# Designing an antibody against an archaeal Lrp/AsnC family transcriptional regulator

Target sequence: MIDGTDKAIIQILEDNARASFLDVAKQLKISESTARKRIHNLESEGIIKKYSAIIEPVKVGYGSVALVGIDVISERFLSVAKALTEFDNVKFVATCTGDHMLMVEIWMEKPYELRNFISEKIAKLEGVIRTCPAIINEKLKG

Starting Fv, with heavy chain (HC) and light chain (LC) each numbered sequentially: VH: QVQLVQSGAEVKKPGASVKVSCKASGYTSTDLDISWVRQAPGQGLEWMGWIILKNGNTNYAQKLQGRVTMTTDTSTSTAYMELRSLRSDDTAVYYCARHIGPRSRHILLWGRGTLVTVSS VL: DIQMTQSPSSVSASVGDRVTITCRASQGIDIELAWYQQKPGKAPKLLIYADDMLKSGVPSRFSGSGSGTDFTLTISSLQPEDFATYYCQQAREEPSTFGGGTKVEIK

Folding the sequences together gives this model.
């Protein structure tokens, strides 16, 4: 169970993942040792999973970004999910309820490359029934 | 949950090389840092270095620089440690290990170890 | 490199005894100290991280204390399964270093 101090630490790190233990400590007026122990516990419990940058795709050469819903036969679900996690240009993979069993975000340089990747790599994974791409025009948050 | 599965014991002659594997089973992320630690018979623990599974970036202990190479195969979630120019004092159990987290560099989980024996 | 000096190198004790193991760092490491238990032929197992944080599933008879350079692992009432070798480790800076170990034996 996380407390108010833990929640404040999480907020600080969500806003600035580069905040040092000392930065966190100063901001919350707690000792550096306390900040260290709290952050170590948050990582140990799997509450903080990793630290990473949020990248603007077009500025690094990815002109085509899509969310893709994927439907899979039940016996192939885990193998398809694993295969999807192995593509570097697949930026997240999630299991879902609702209209699709899997949702992924794909980054590609050009629109034709995105279409080809979906048709030749994803749709051809054994067990994939359907792919439903949604092209992202602009991310307004995130 | 993550488990670390290491390759089996090896017997080598001085001057040879050994390559030990460590597969992170049950884990879907390539965010893991894998440390390598060795333990000579009847001795304590010696840190050898680490590798980031996702991108292959390494940091080697200064003592081993030039003799050790750590690599990854992200498609199989496997880390490798190769030690070259083996000497008898390289006889040890070689462990791969997972840290608690990105800023929590203590070891959460140890592989079972791989015994490497270097003898004539 | 930060040197970790662990003492005693061995201790002979009976079931039910209180056992104390110390670890000293050659320079300050704040609270960045872990304790591991290793039984013969087995990999080490994490007991305590960040000085005094008990890993989930580790019995409460294990406790850690200390700060800066001087750290202590305490087993409040020794059990038969606690006969093992114990190691400390600093992770304040690389290379991460371990203490020489303390073997806890049946008296």
């Amino acid at each position: 169970m996380i407390d108010g101090t833990d929640k404040a630490i999480i907020q600080i790190l969500e806003d600035n993942a580069r905040a040092s233990f000392l930065d966190v400590a100063k901001q919350l007026k707690i000792s550096e040792s306390t900040a260290r122990k709290r952050i170590h516990n948050l990582e140990s419990e799997g509450i903080i999973k990793k630290y990473s940058a949020i990248i603007e795709p077009v500025k690094v050469g990815y002109g085509s970004v899509a969310l893709v819903g994927i439907d899979v036969i039940s016996e192939r679900f885990l193998s398809v999910a694993k295969a999807l996690t192995e593509f570097d240009n697949v930026k997240f993979v999630a299991t879902c309820t609702g209209d699709h069993m899997l949702m992924v975000e794909i980054w590609m340089e050009k629109p034709y490359e995105l279409r080809n990747f979906i048709s030749e790599k994803i749709a051809k994974l054994e067990g994939v029934i359907r792919t439903c791409p949604a092209i992202i025009n602009e991310k307004l948050k995130g | 949950q993550v488990q670390l599965v290491q390759s089996g014991a090896e017997v080598k002659k001085p001057g040879a090389s050994v390559k030990v594997s460590c597969k992170a089973s049950g884990y879907t992320s390539t965010d893991l840092d894998i440390s390598w630690v060795r333990q000579a018979p009847g001795q304590g623990l010696e840190w050898m270095g680490w590798i980031i599974l996702k991108n292959g970036n390494t940091n080697y202990a200064q003592k081993l620089q030039g003799r050790v190479t750590m690599t990854t195969d992200t498609s199989t979630s496997t880390a490798y440690m190769e030690l070259r120019s083996l000497r008898s004092d390289d006889t040890a159990v070689y462990y791969c290990a997972r840290h608690i987290g990105p800023r929590s560099r203590h070891i959460l989980l140890w592989g079972r170890g791989t015994l490497v024996t270097v003898s004539s | 490199d930060i040197q970790m000096t662990q003492s005693p190198s061995s201790v002979s004790a009976s079931v039910g005894d209180r056992v104390t193991i110390t670890c000293r760092a050659s320079q300050g490491i704040d609270i960045e100290l872990a304790w591991y238990q290793q039984k013969p032929g087995k990999a080490p197992k994490l007991l305590i991280y960040a000085d005094d944080m008990l890993k989930s599933g580790v019995p409460s008879r294990f406790s850690g204390s200390g700060s800066g350079t001087d750290f202590t692992l305490t087993i409040s009432s020794l059990q038969p399964e606690d006969f093992a070798t114990y190691y400390c480790q600093q992770a304040r800076e690389e290379p991460s270093t371990f203490g020489g170990g303390t073997k806890v034996e049946i008296k």

All structures and binding outcomes here are computational predictions, and none has been measured.

## The HC CDR3 loop and nearby LC residues

Might the HC H106→F mutant be expected to bind the target more poorly?

Result: No, it should bind better, and it becomes the current lead. The histidine makes no steady target contact, whereas phenylalanine packs against target H40. A nonpolar ring seems to suit this spot on the target helix.

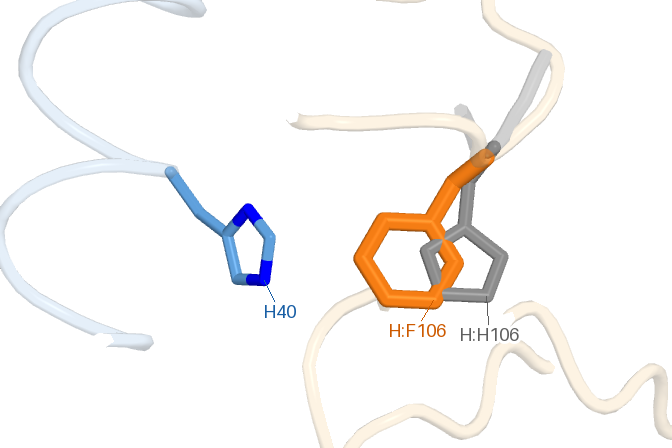
HC H106→F beside target H40, with the old side chain gray, the new one orange and target residues blue. Each close-up shows one of several predicted models, with close polar atoms joined by dashes; the discussion ignores those that don't recur across predictions.

How does HC S104→G with LC I31→F/D51→N/R92→I compare with the current lead?

Result: It probably underperforms by a wide margin. The model cannot place this mutant with confidence. Glycine removes the hydroxyl that bonds to target H40, and asparagine removes the charge paired with target K37. Either could matter, as could the other mutations.

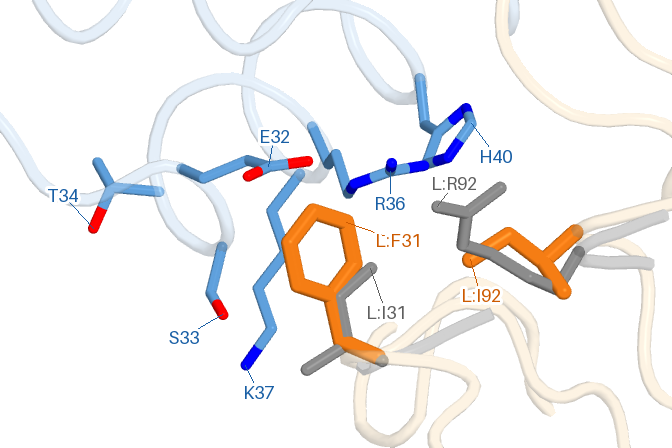
LC I31→F/R92→I, overlaid on the earlier pose near target S33, R36 and K37.

Is HC I52→T/F106→H with LC I31→D/M53→F predicted to strengthen or weaken binding?

Result: It is predicted to weaken binding greatly, and no reliable pose emerges. The mutant gives up the helpful phenylalanine and puts a charge where LC I31 rests against target S33, R36 and K37. Their separate effects are unknown.

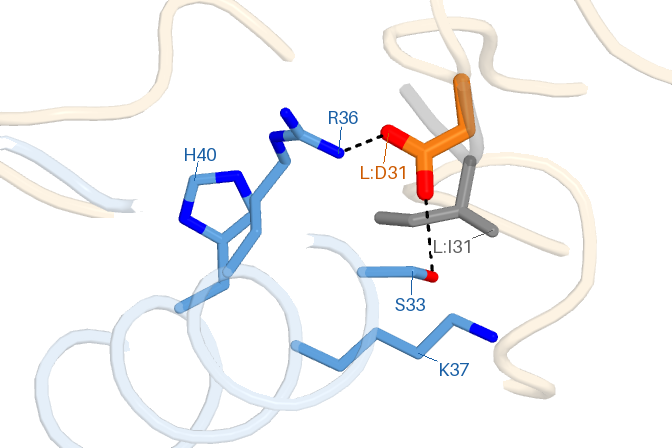
LC I31→D near target S33, R36, K37 and H40.

## The LC CDR1 loop and its surroundings

Is HC P102→K with LC I31→Y/E32→Y/M53→Q favourable or unfavourable for binding?

Result: Strongly unfavourable, the prediction says. The binding geometry becomes uncertain. In the current lead, HC P102 packs against target E43 and Y51, while LC E32 forms a salt bridge with target R36. Tyrosine cannot supply that charge, though it is only one suspect.

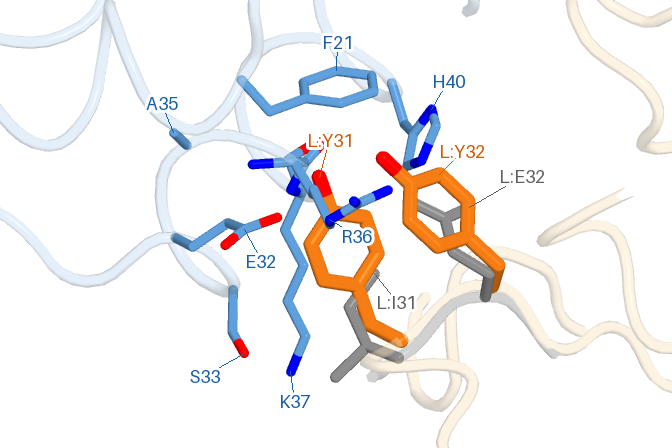
LC I31→Y/E32→Y, overlaid on the earlier pose near target S33, R36, K37 and H40.

Would LC E32→Q likely compromise the binder's hold on the target?

Result: Yes, probably severely. The glutamate pairs with target R36 and hydrogen-bonds to target H40. Glutamine is similar in size and can still form hydrogen bonds, yet the mutant has no dependable pose. That points to the negative charge as the important feature.

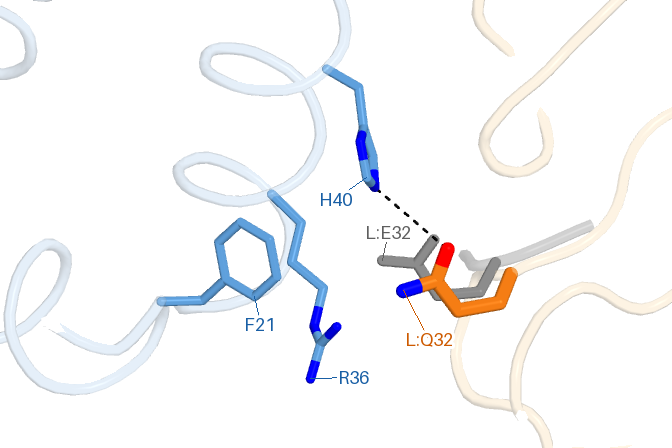
LC E32→Q near target F21, R36 and H40.

Should we expect poorer binding from HC R103→V with LC D30→E/I31→S/E32→Y?

Result: Yes, much poorer binding is expected. Again the complex cannot be modelled confidently. Losing the LC E32 charge might be enough, but valine also lacks the reach and polar tip that let HC R103 bond to the backbone of target A17 and A19.

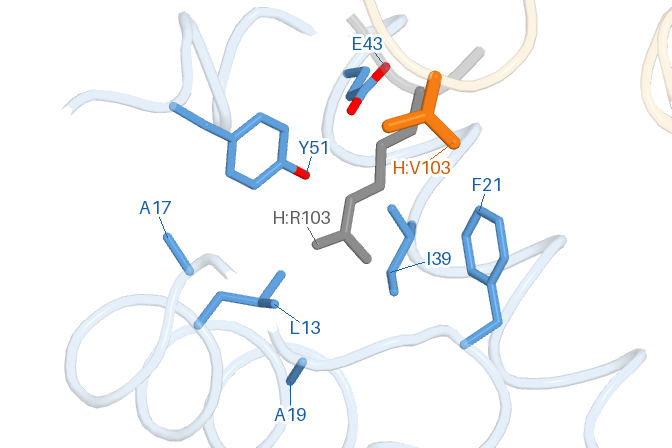
HC R103→V, overlaid on the earlier pose near target A17, A19, F21 and Y51.

## Around target H40 and S44

How does LC Y49→F measure up against the current lead?

Result: It probably matches it, and the current lead stays. This framework residue loses its hydrogen bond to target S44, but the ring still lies against target H40 and S44. The hydroxyl appears dispensable.

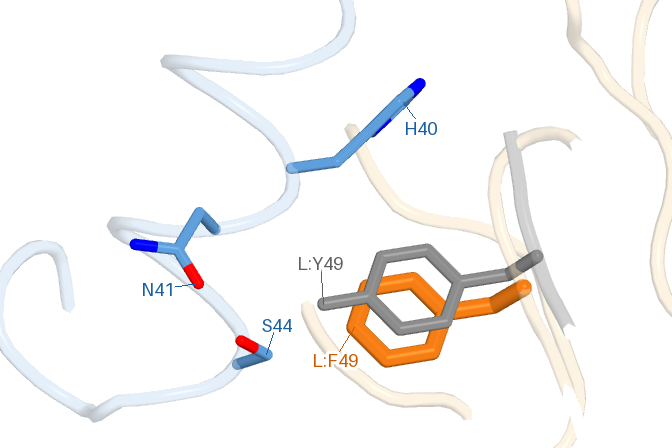
LC Y49→F near target H40, N41 and S44.

Is HC F106→Y predicted to strengthen or weaken binding?

Result: It is predicted to weaken it. Tyrosine still meets target H40, but LC A50 loses its packing there, and LC D30 no longer packs against target S33 and R36. The added hydroxyl may unsettle the neighbouring fit.

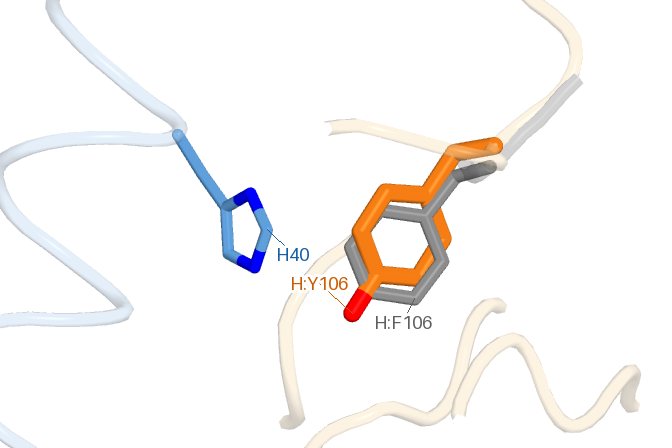
HC F106→Y beside target H40.

Does HC H99→R/I100→M with LC Y49→F/M53→L look favourable or unfavourable for binding?

Result: Favourable in the model, so this mutant becomes the current lead. HC M100 keeps contact with target S44 but not E43, and LC L53 with target K37 but not N41. HC 99 has no steady contact before or after, and LC Y49→F looks neutral alone. These contacts do not explain the gain.

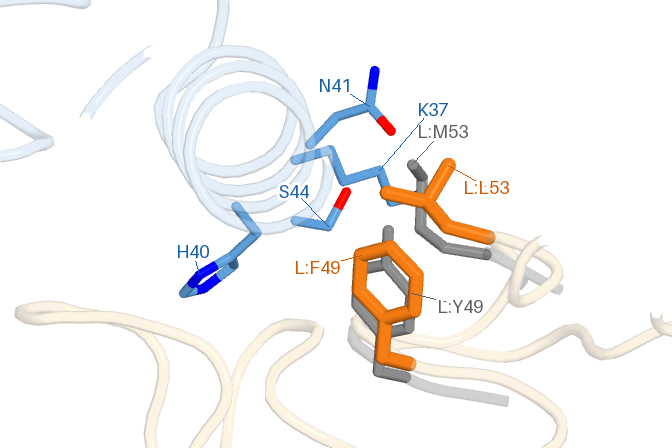
LC Y49→F/M53→L near target K37, H40, N41 and S44.

Would HC S29→G/F106→Q with LC F49→S/D52→W likely loosen the binder's hold?

Result: Yes, it would likely loosen it a great deal. No trustworthy pose is found. The mutant strips away the aromatic rings at target H40 and the aspartate at LC 52 that pairs with target K37, so the blame may be shared.

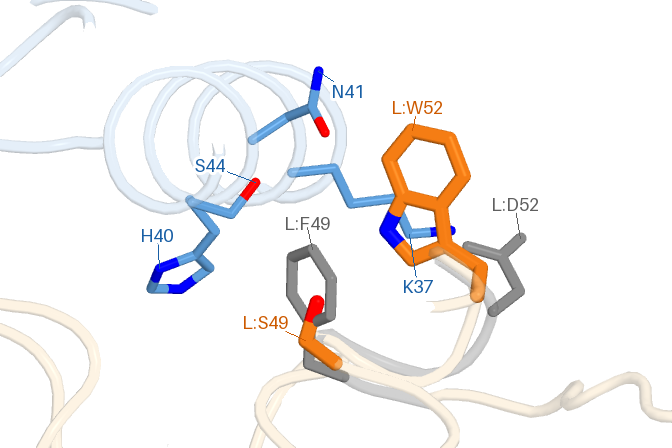
LC F49→S/D52→W, overlaid on the earlier pose near target K37, H40 and S44.

## The HC loops and neighbouring framework

Might HC S29→Y/D33→I be expected to bind more poorly?

Result: No, it should bind better, and it takes over as the current lead. The CDR1 serine has no steady contact, but the larger tyrosine reaches target T85. HC 33 stays off the target, while HC S104 regains packing on target H40. Extending the interface may help, although neither mutation is tested alone.

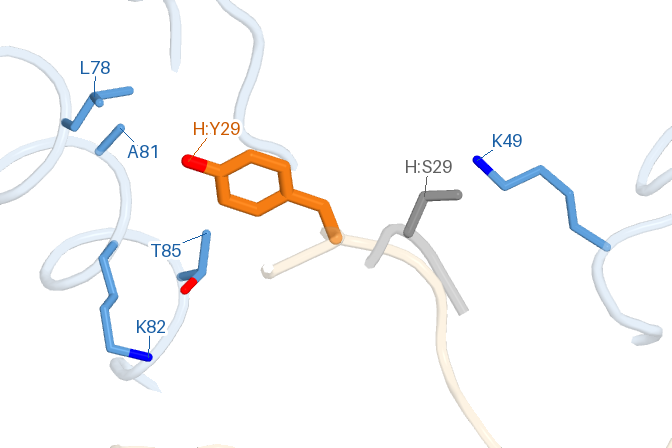
HC S29→Y near target K49, L78, K82 and T85.

How does HC R103→F fare against the current lead?

Result: It probably underperforms it badly. Phenylalanine preserves the packing against target F21 and Y51 and the main-chain hydrogen bond to target E43. It cannot, however, donate hydrogen bonds to the backbone of target A17 and A19. Filling the space is apparently not enough without arginine's polar tip.

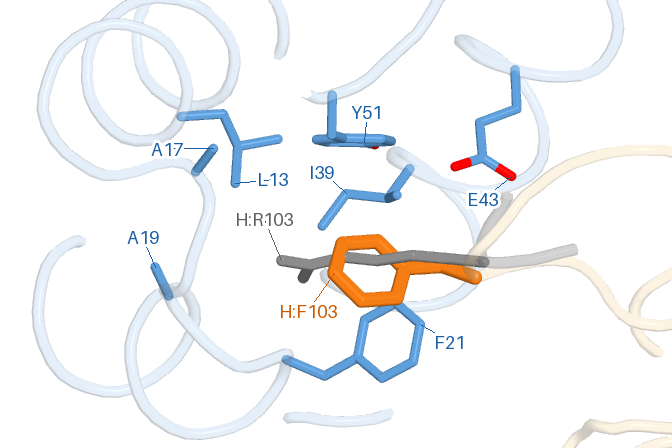
HC R103→F near target A17, A19, F21, E43 and Y51.

Is HC Y27→T with LC F49→Y predicted to strengthen or weaken binding?

Result: Neither; predicted binding stays about the same, and the current lead is kept. HC 27 makes no steady contact in either form. The restored LC tyrosine bonds to target N41, and HC S77 gains a bond to target K82, with no evident net benefit.

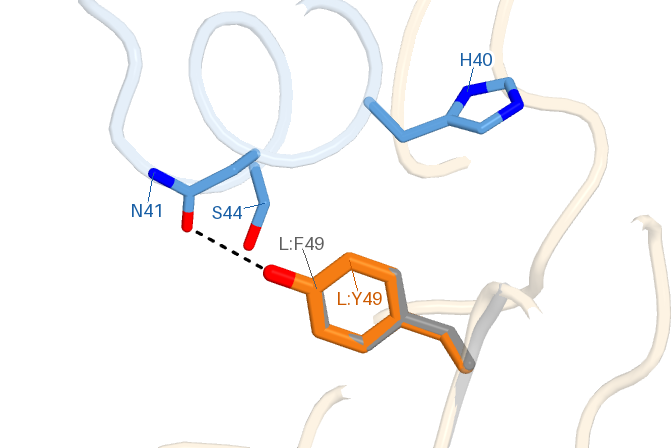
LC F49→Y near target H40, N41 and S44.

## The LC along the target helix

Is LC D30→E favourable or unfavourable for binding?

Result: Neither; it looks neutral in the model and is not carried forward. Glutamate keeps the hydrogen bond to target S33 and still packs against target R36. It loses the salt bridge with that arginine but also escapes the like charge of target E32, and these effects may cancel.

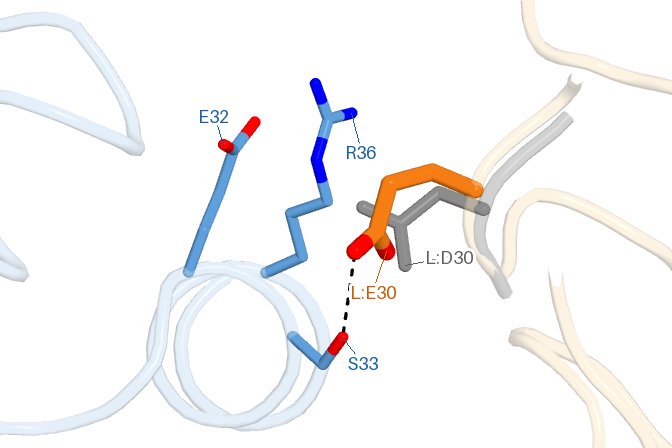
LC D30→E near target E32, S33 and R36.

Would LC F49→E/L53→Q likely compromise the binder's hold?

Result: Yes, it would likely weaken it sharply. Glutamate only grazes target H40, N41 and S44, which the ring covered, and glutamine hardly reaches target K37. LC A50 also loses contact with target H40. This stretch seems to favour hydrophobic packing over polar side chains.

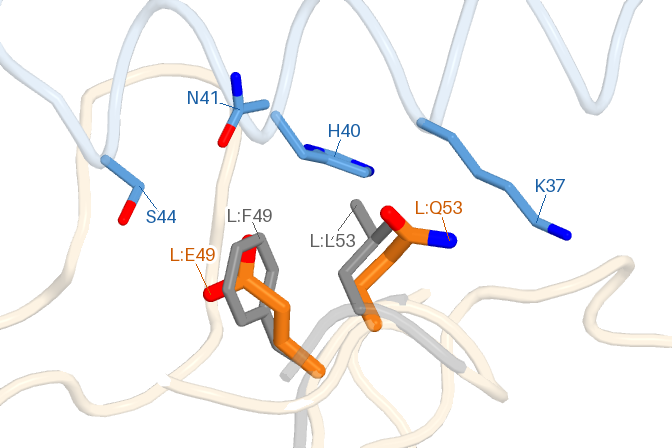
LC F49→E/L53→Q near target K37, H40, N41 and S44.

Might HC Y29→R with LC F49→M/D51→T/R92→Y be expected to bind more poorly?

Result: Yes, poorer binding is expected. HC 29 shifts from target T85 to K49, LC M49 misses target N41, and LC T51 gives up the salt bridge to target K37. LC Y92 removes a positive charge near target R36 but makes little contact. Any relief from repulsion seems outweighed by the losses.

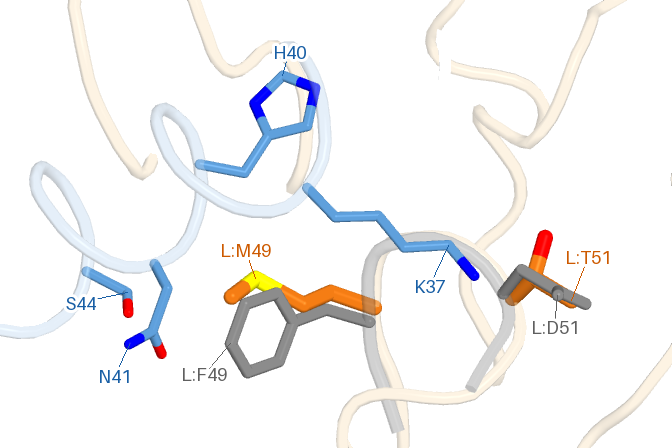
LC F49→M/D51→T near target K37, H40, N41 and S44.

How does LC F49→L/A50→G compare with the current lead?

Result: It probably falls far short. Leucine touches target H40 but not N41 or S44, and glycine lacks the methyl group that packs on target H40. HC D31 gains a salt bridge to target K50, yet this apparently cannot make up for the thinner packing.

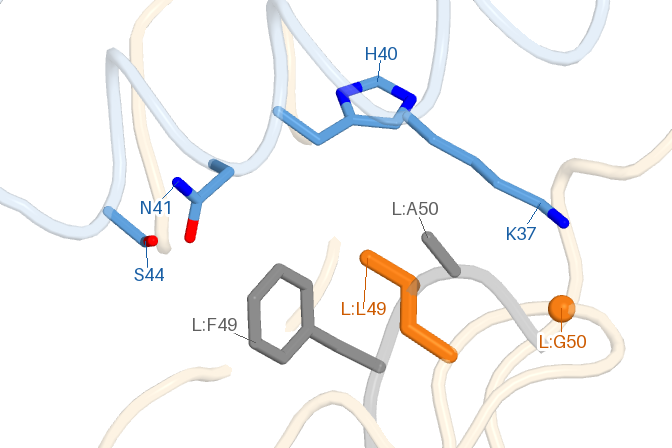
LC F49→L/A50→G near target K37, H40, N41 and S44.

## What this target wants from a binder

The best design carries HC S29→Y/D33→I/H99→R/I100→M/H106→F and LC Y49→F/M53→L. It is predicted to bind far better than the starting Fv, with a confidently modelled interface.

Final sequence: VH: QVQLVQSGAEVKKPGASVKVSCKASGYTYTDLIISWVRQAPGQGLEWMGWIILKNGNTNYAQKLQGRVTMTTDTSTSTAYMELRSLRSDDTAVYYCARRMGPRSRFILLWGRGTLVTVSS VL: DIQMTQSPSSVSASVGDRVTITCRASQGIDIELAWYQQKPGKAPKLLIFADDLLKSGVPSRFSGSGSGTDFTLTISSLQPEDFATYYCQQAREEPSTFGGGTKVEIK

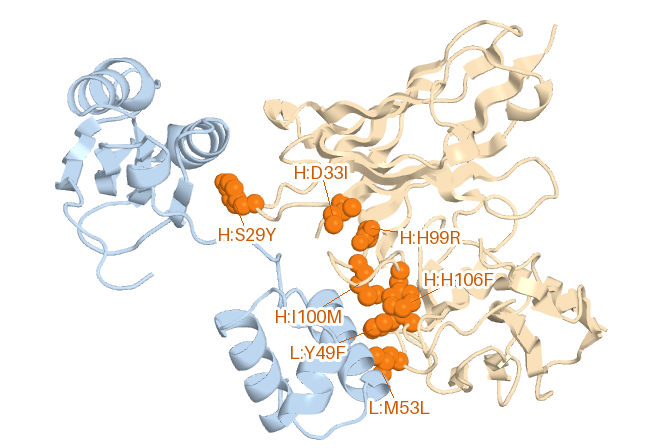
The final complex, with the target pale blue, the binder pale orange and side chains that differ from the start as orange spheres.

The predictions favour close packing around target H40. Phenylalanine does better than histidine or tyrosine at HC 106, while either phenylalanine or tyrosine serves at LC 49. The small LC A50 and the hydrogen-bonding HC S104 complete this patch.

They also favour specific polar partners, most clearly glutamate at LC 32 for target R36 and arginine at HC 103 for the backbone of target A17 and A19. Aspartates at LC 51 and 52 facing target K37, hydrophobic residues at LC 31 and 53, and tyrosine at HC 29 reaching target T85 look worth keeping, though the evidence comes from combined mutations. LC 30 accepts either acidic residue.

The predictions argue against neutralising LC E32, trading HC R103 for a purely hydrophobic side chain, or removing the aromatic rings beside target H40.